The target was a cupin domain-containing protein.

Target sequence: MKIKYSFNEAFPFGWSGIKGWAYNSKGDFSGASAAVFEVDGAHGKVQTSLSDRIYYVIEGRGEFFVGKEVVPVRSTDVVIIPRDTEYDYKGEIKLFLVHTPAYDDEYEIRF

Starting minibinder sequence: QKNGFGQYFTSNEFYEENLDEILSGYARRLGFDVEEVLSASLEEKEEIFDAFLKKIKRQFGLSIKREKKQ

Modelled complex:
């Protein structure tokens, strides 16, 4: 099993205001997946029926919108978003994200 | 801007602005020669990108969606 995932072999993706890098997939390790995001804008409302999400704020600041709660965040904060919880965020933020279990697009609810 | 694509999505604008970075990461993870991939023509790079997305889905079970072209 692959243990180390280097930034230069991550899978880049993104859209307006969002740049992301997926380190591993469920095929690599089904228990969790890791990604990094660089944010200058808003993510867009999302929800999953599969994974809990743990965000660590590497640097910057912004706001998470979790259900009806507005949660200000800054560097070194952690945000936990249980599955089946719609959320969004915005700001100028660098984030580390863990899905547990690993991200699976089939369980994403799109708005 | 966003319309609920989930987490792993590549817009046409992001693709156009970041294609070489995208292909470098994909190629390295899939075991292809990065310099050879990056030397391809722009049209060839698009074909390579589409092929890489399919390989990543088959090999790793990872779906990264791409915005449809107009």
């Amino acid at each position: 099993m692959k243990i180390k995932y280097s930034f230069n072999e991550a899978f880049p993706f993104g859209w307006s205001g969002i740049k992301g890098w997926a380190y591993n997939s469920k095929g690599d390790f089904s228990g969790a997946s890791a990604a990094v995001f660089e944010v200058d804008g808003a993510h867009g409302k999302v929800q999953t029926s599969l994974s809990d999400r743990i965000y660590y704020v590497i640097e910057g600041r912004g706001e998470f919108f979790v259900g009806k709660e507005v949660v200000p965040v800054r560097s070194t904060d952690v945000v936990i978003i249980p599955r089946d919880t719609e959320y969004d965020y915005k700001g100028e933020i660098k984030l580390f994200l863990v899905h547990t279990p690993a991200y699976d697009d089939e369980y994403e609810i799109r708005f | 801007q966003k319309n609920g694509f989930g987490q792993y999505f590549t817009s046409n604008e992001f693709y156009e602005e970041n294609l070489d970075e995208i292909l470098s990461g994909y190629a390295r993870r899939l075991g292809f020669d990065v310099e050879e991939v990056l030397s391809a023509s722009l049209e060839e790079k698009e074909e390579i990108f589409d092929a890489f997305l399919k390989k990543i889905k088959r090999q790793f079970g990872l779906s990264i969606k791409r915005e449809k072209k107009q």

All structures and effects on binding were computed, and none was measured experimentally.

## Mutant 1: K2I, Y8F, I64L

Three binder loop residues were replaced: Lys2 grazed target Gly44, Tyr8 packed against target Phe13, Ala22, Ala35 and Tyr103, and Ile64 met target Phe11. Predicted affinity was essentially unchanged, and the starting design remained the baseline. Ile2 and Leu64 made no steady contact, while Phe8 lay against target Phe11, Ala22 and Tyr103. The hydroxyl at position 8 appeared dispensable in this combination.

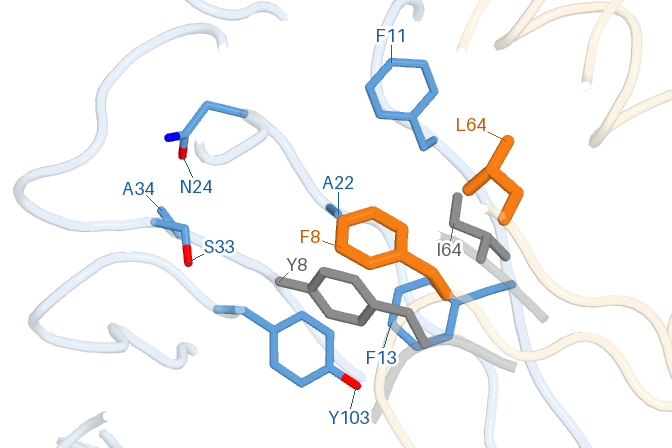
Y8F and I64L with target Phe11, Phe13, Ala22 and Tyr103, showing old side chains in gray, new ones in orange and target residues in blue. Only one of the repeated predictions is pictured each time, with dashes for its possible hydrogen bonds; the text goes by what most predictions agree on, which may be fewer bonds.

## Mutant 2: Y8L, S24L, R28E

Binder Tyr8 was replaced along with two first-helix residues: Ser24, which brushed target Asn8, and Arg28, which rested on target Asn8 and Glu9. Predicted affinity fell sharply, and the baseline was kept. The mutant could not be placed reliably on the target. Losing the aromatic ring or bringing a negative charge near target Glu9 could each have contributed.

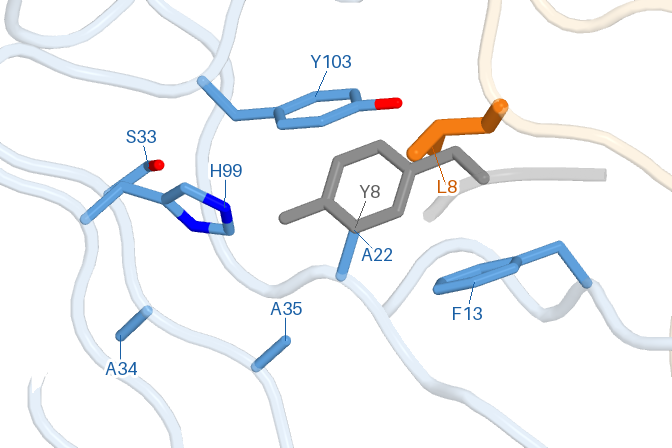
Y8L with target Phe13, Ala22, Ala35 and Tyr103.

## Mutant 3: S11I

Binder Ser11, in the N-terminal loop, formed a backbone hydrogen bond with target Gly14 and touched target Trp15. Its replacement was predicted to diminish binding greatly and was dropped. No dependable binding mode emerged. A bulky, β-branched side chain may have disfavored the loop shape needed for backbone pairing.

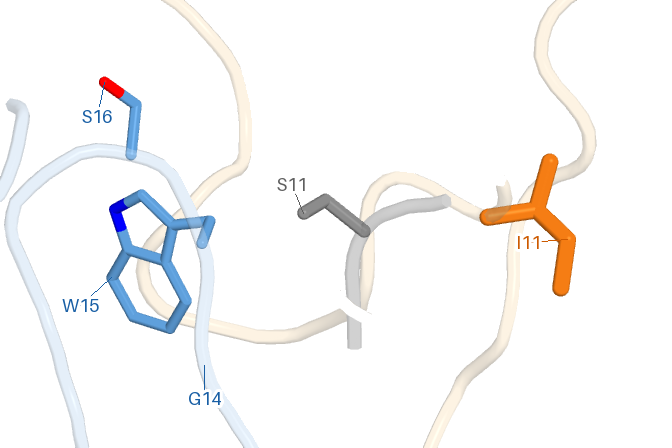
S11I laid onto the baseline pose, with target Gly14, Trp15 and Ser16.

## Mutant 4: F5I, I22E, R29Q

Binder Phe5 lightly touched target Asp105 and Arg110, and Ile22 grazed target Pro12. Arg29, on the first helix, lay against target Lys2, Glu9 and Phe11 and formed a salt bridge with target Asp28. The modelled interaction became much weaker, so the baseline stood. The pose was uncertain. Glutamine cannot form that salt bridge, but the charge introduced at position 22 was another possible cause.

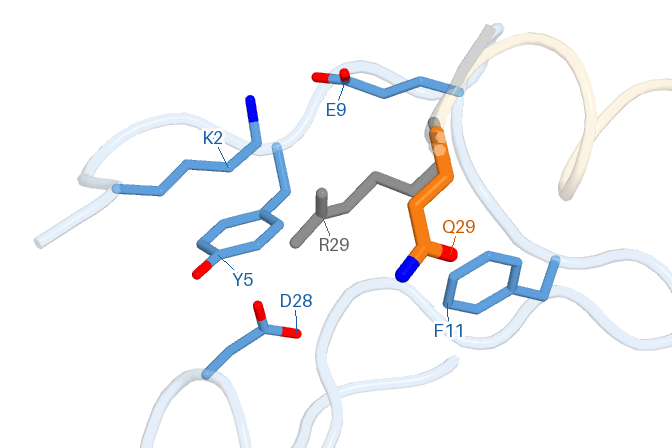
R29Q laid onto the baseline pose, with target Lys2, Glu9, Phe11 and Asp28.

## Mutant 5: F14Q

Binder Phe14, on the first helix, covered target Phe13, Gly14 and Lys19. The mutant was predicted to bind far more weakly and was discarded. Its placement was unreliable, suggesting that a flexible polar side chain could not substitute for a flat hydrophobic ring on these target strands.

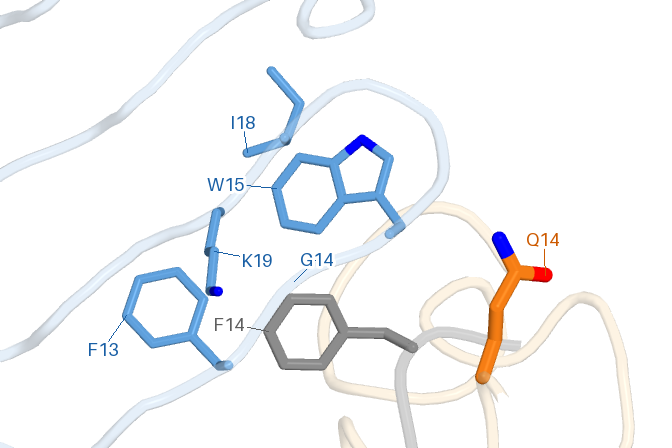
F14Q laid onto the baseline pose, with target Phe13, Gly14 and Lys19.

## Mutant 6: Q7E, S11D, F60L

Binder Gln7 hydrogen-bonded to target His43 and Tyr87 and touched target Arg53 and Tyr103. Ser11 paired with target Gly14. Phe60, on the third helix, packed against target Phe11 and made backbone hydrogen bonds to target Ser25 and Gly27. Predicted affinity rose, and this mutant became the baseline.

Glu7 formed a salt bridge with target Arg53 and kept the Tyr87 bond, although it sat near the like-charged target Glu108. Asp11 and Leu60 preserved their predecessors' contacts. The new charge pair was a plausible source of the gain, but no replacement was tested alone.

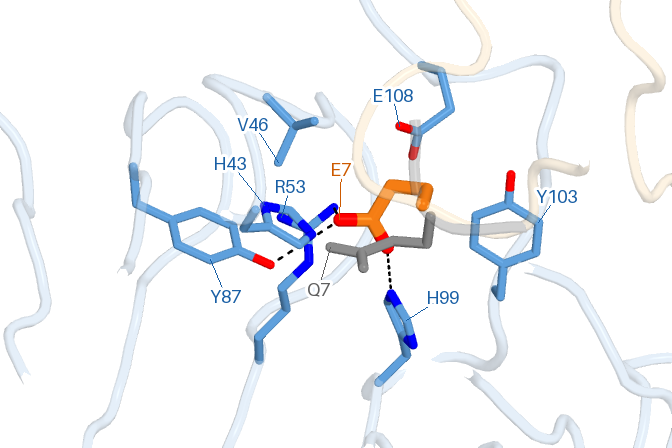
Q7E with target His43, Arg53, Tyr87 and Glu108.

## Mutant 7: Y8K

In the new baseline, binder Tyr8 contacted target Phe13, Ala22, Ala35, His99 and Tyr103. Replacing it was expected to reduce affinity severely, and the change was not kept. Lys8 no longer reached target Ala35 or His99, and neighboring binder Glu7 lost its bonds to target Arg53 and Tyr87. A narrow, charged side chain probably filled this largely hydrophobic site poorly and unsettled the loop.

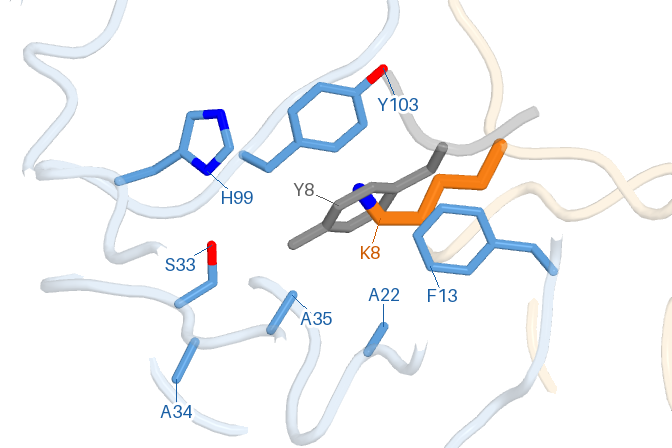
Y8K with target Phe13, Ala22, Ala35, His99 and Tyr103.

## Mutant 8: Y8M, E21I, L60Q

Binder Tyr8 and Leu60, which lay on target Phe11, were replaced together with Glu21, a first-helix residue that formed a salt bridge with target Lys19 and a hydrogen bond with target Trp21. Predicted affinity fell steeply, leaving the baseline in place. Met8 missed target Ala35 and His99, and Ile21 only skimmed target Pro12. Gln60 added a hydrogen bond to target Ser25, which apparently could not offset the lost ring and polar contacts.

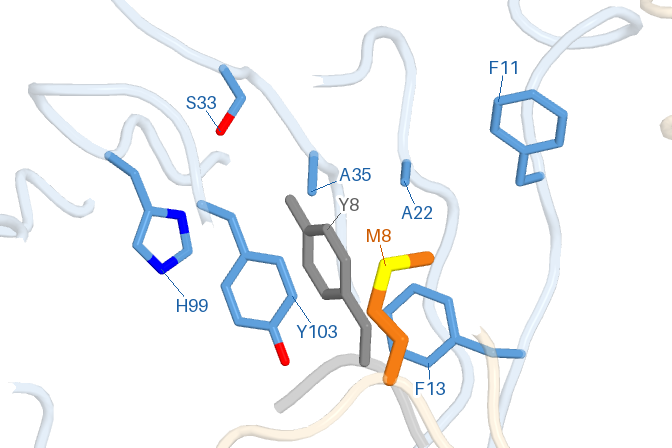
Y8M with target Phe13, Ala22, Ala35, His99 and Tyr103.

## Mutant 9: N3S, Y8L, N18Q

Binder Asn3 had no stable target contact, Tyr8 occupied its site beside target Phe13, and Asn18 brushed target Lys19. The replacements were predicted to diminish binding markedly and were dropped. No trustworthy pose was obtained. Because the other changes were conservative and at lightly engaged positions, Leu8 was the likeliest cause.

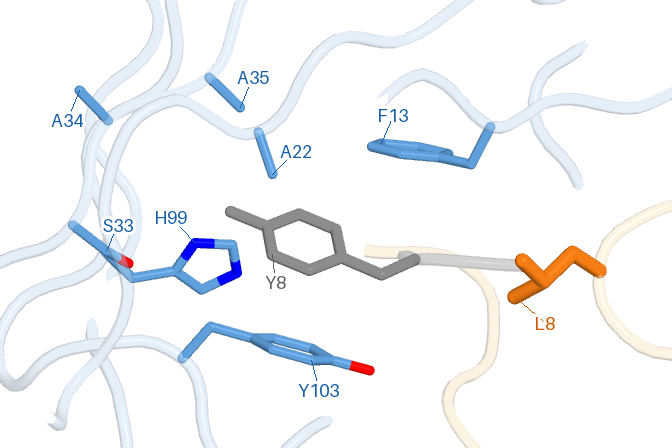
Y8L laid onto the baseline pose, with target Phe13, Ala22, His99 and Tyr103.

## Mutant 10: E7D, Y8V, E21L

Binder Glu7 paired with target Arg53, Tyr8 packed between target Phe13 and Tyr103, and Glu21 bonded to target Lys19 and Trp21. This mutant was predicted to bind much more weakly, and the baseline was retained. Asp7 kept the salt bridge, but Val8 lost target Ala22, Ala35 and His99, and Leu21 exchanged its polar bonds for packing on target Pro12. The latter replacements seemed the more probable liabilities.

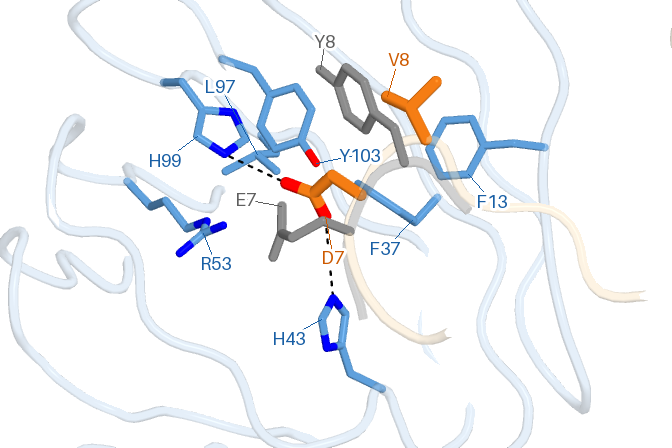
E7D and Y8V with target Phe13, Arg53, His99 and Tyr103.

## Mutant 11: F5I, Y26F, L62F

Binder Phe5 grazed target Val46, first-helix Tyr26 packed against target Phe11 and Pro12, and loop residue Leu62 met target Phe11 and Ser25. The modelled interaction weakened greatly, so none of the changes was kept. The binder shifted: Phe26 lost target Pro12, Phe62 lost target Ser25, and Glu7 separated from target Arg53. Altered packing around target Phe11 may have displaced the whole interface.

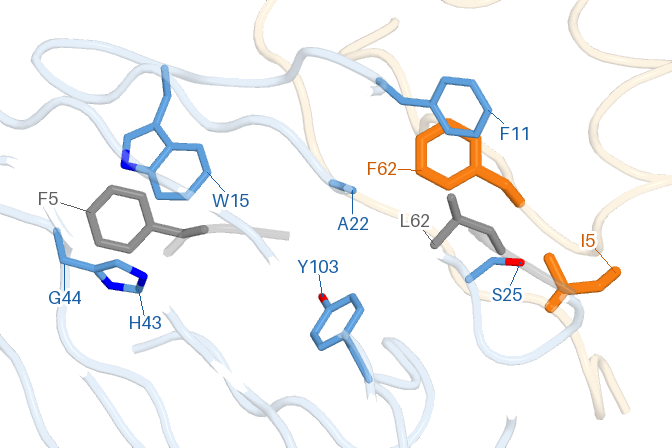
L62F and F5I with target Phe11, Trp15, Ser25 and Tyr103.

## Mutant 12: G25H

Binder Gly25, on the first helix, made only glancing contact with target Asn8, Glu9, Ala10 and Pro12. Its replacement was predicted to boost binding and entered the baseline. His25 hydrogen-bonded to the backbone of target Phe7 and Ala10 and packed against these residues, Asn8 and Pro12. The imidazole probably filled a gap while satisfying exposed backbone groups, outweighing losses elsewhere such as the bond from binder Glu7 to target Tyr87.

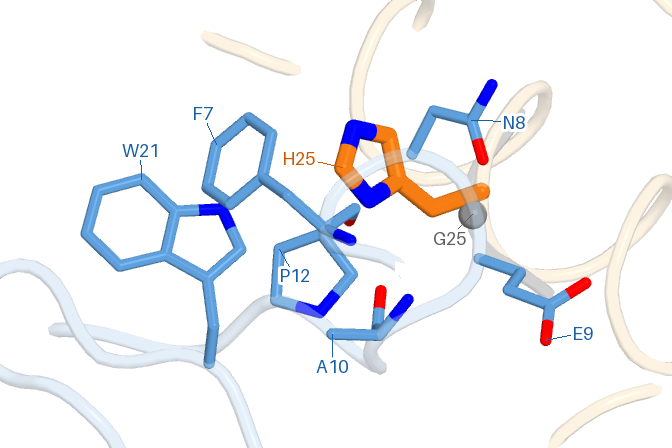
G25H with target Phe7, Asn8, Ala10 and Pro12.

## Mutant 13: F9Y, T10I, I22L

Binder Phe9 paired with the backbone of target Gly14 and lay on target Trp15. Thr10 only skimmed target Pro12, Phe13 and Gly14, while Ile22 rested on target Pro12. Predicted affinity rose, and all three replacements were carried forward.

Tyr9 and Leu22 kept the earlier contacts, and Ile10 packed against target Phe13. Binder Tyr26 also hydrogen-bonded to the backbone of target Pro12. Better hydrophobic coverage of target Phe13 may have helped, although the individual effects were unresolved.

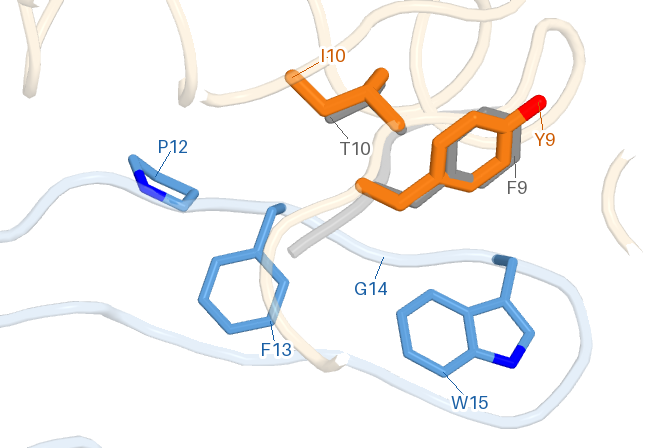
F9Y and T10I with target Pro12, Phe13, Gly14 and Trp15.

## Mutant 14: Y8F, F14V, Y26F

Binder Tyr8 touched target Phe13, Ala22 and Tyr103; Phe14 covered target Phe13, Gly14 and Lys19; and Tyr26 bonded to target Pro12. The combination was expected to reduce affinity substantially and was rejected. Phe8 kept the same partners, but Val14 lost target Phe13 and Lys19, Phe26 lost the hydrogen bond, and Glu7 lost its salt bridge. Since Phe8 had been tolerated in mutant 1, positions 14 and 26 were the stronger suspects.

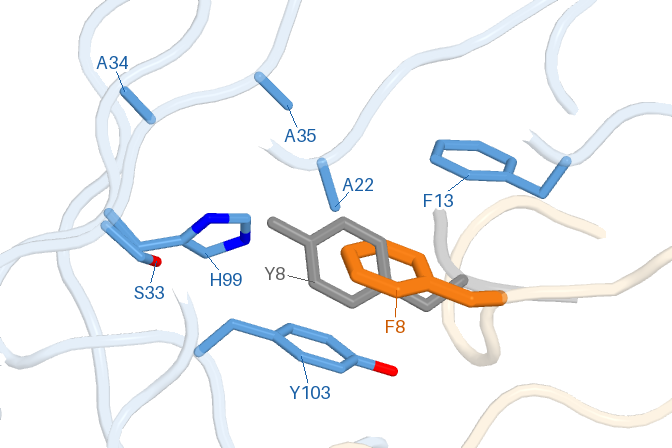
Y8F with target Phe13, Ala22 and Tyr103.

## Mutant 15: S63N

Binder Ser63, in the C-terminal loop, rested against target Asp105. Predicted affinity stayed about level, as did the choice of baseline. Asn63 added a hydrogen bond to that aspartate, but such a bond may gain little when water can satisfy both partners.

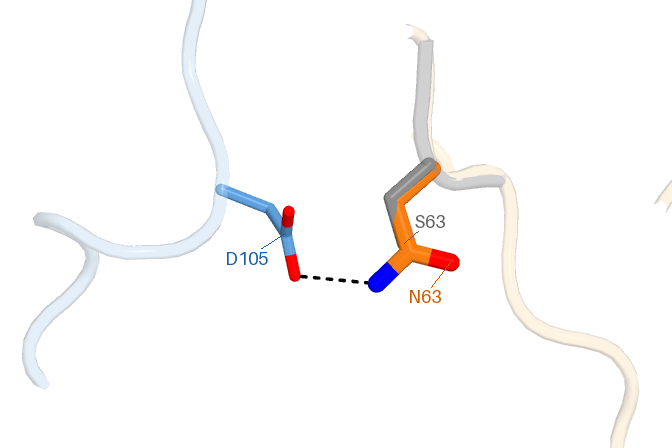
S63N with target Asp105.

## Mutant 16: H25G

Binder His25, hydrogen-bonded to the backbone of target Phe7 and Ala10, was returned to glycine. The modelled interaction became weaker, so histidine was retained. Gly25 merely brushed the target, and binder Glu21 lost its salt bridge with target Lys19. The reversal supported a role for histidine in seating the first helix.

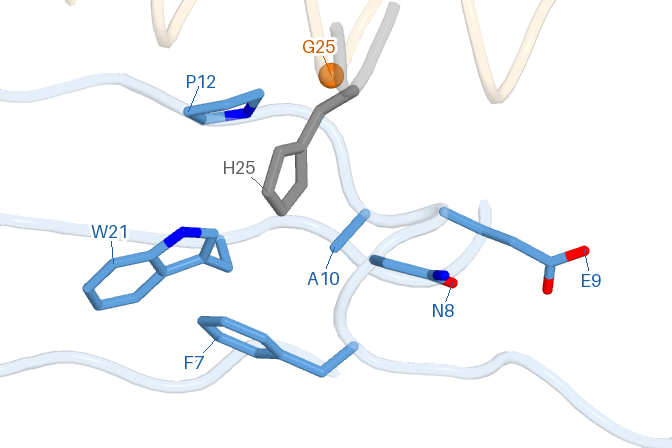
H25G with target Phe7, Asn8, Ala10 and Pro12.

## Mutant 17: G4M, E7D, L22F

Binder Gly4 grazed target Arg110, and Leu22 packed on target Pro12. Glu7 contacted target Phe37, hydrogen-bonded to target His43 and paired with target Arg53. The mutant was predicted to bind more weakly and was not adopted. Met4 made only slight contact and Phe22 stayed on target Pro12, while Asp7 lost those partners but remained near target Glu108. Aspartate had reached target Arg53 in mutant 10, so its shorter length may have made the salt bridge less dependable without ruling it out.

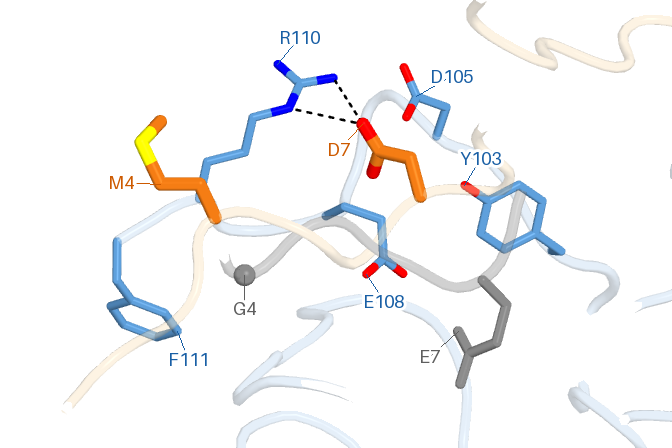
E7D and G4M with target Tyr103, Glu108 and Arg110, with the old binder laid onto the new pose.

## Mutant 18: K65A

Binder Lys65, in the C-terminal loop, formed a salt bridge with target Asp105. Removing it left predicted affinity much the same, and the baseline was unchanged. Ala65 had no persistent contact, suggesting that this charge pair contributed little.

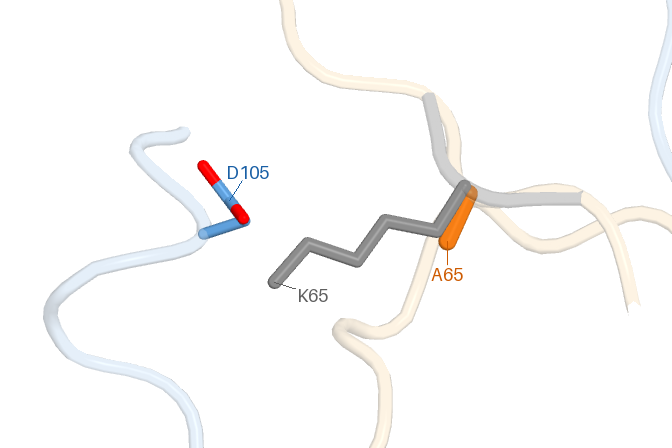
K65A with target Asp105.

## Mutant 19: F14S

Binder Phe14 still lay across target Phe13, Gly14 and Lys19. With serine in its place, predicted affinity fell drastically, and the replacement was discarded. Ser14 made no steady contact, the binder moved, and Glu7 lost target Phe37 and Arg53. Together with the glutamine and valine mutants, this suggested that the ring helped hold the binder in position.

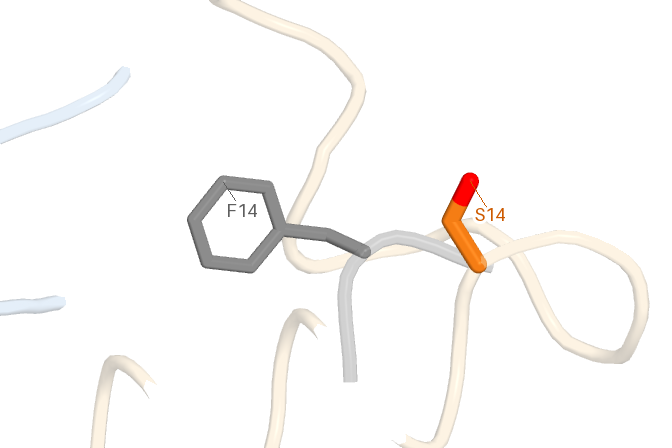
F14S with the old binder laid onto the new pose and no target residue close enough to be drawn.

## Final design

Mutant 13 was the best design overall, carrying Q7E, F9Y, T10I, S11D, I22L, G25H and F60L. It was predicted to bind far more tightly than the starting design, with a confidently modelled interface.

Final sequence: QKNGFGEYYIDNEFYEENLDELLSHYARRLGFDVEEVLSASLEEKEEIFDAFLKKIKRQLGLSIKREKKQ

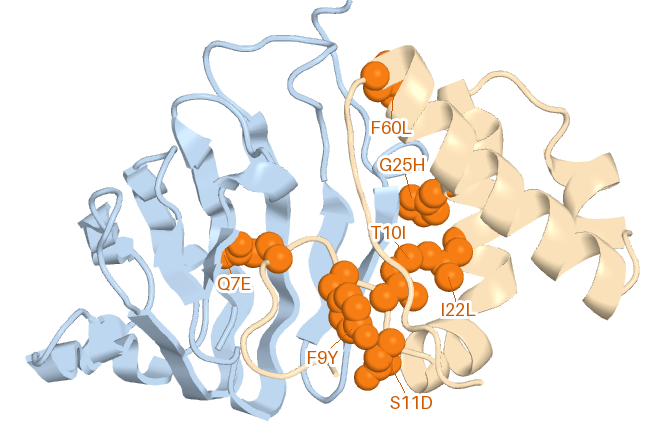
The final complex, with the target in pale blue, the binder in pale orange and side chains that differ from the start as orange spheres.

## What the target favors

The predictions favored aromatic rings at binder positions 8 and 14, both contacting target Phe13. Tyrosine, or possibly phenylalanine, suited position 8, and phenylalanine suited position 14. Every mutant with a nonaromatic residue at either site lost much of its predicted affinity. Between them, binder residues 9 and 11 paired with the backbone of target Gly14, with an aromatic residue at 9 and serine or aspartate, but not isoleucine, at 11.

Histidine at binder position 25 was the clearest single predicted gain, combining packing with hydrogen bonds to the target backbone. Evidence from combined replacements also favored Glu7 opposite target Arg53, Ile10 on target Phe13, Glu21 beside target Lys19 and Trp21, and Arg29 opposite target Asp28. Binder Tyr26, Ile56, Leu60 and Leu62 supplied hydrophobic contact around target Phe11.

Overall, the predictions argued against removing the anchoring rings and, less firmly, against shortening binder Glu7, making position 21 hydrophobic or removing the Tyr26 hydroxyl. Adding or removing polar contacts with target Asp105 made little computed difference.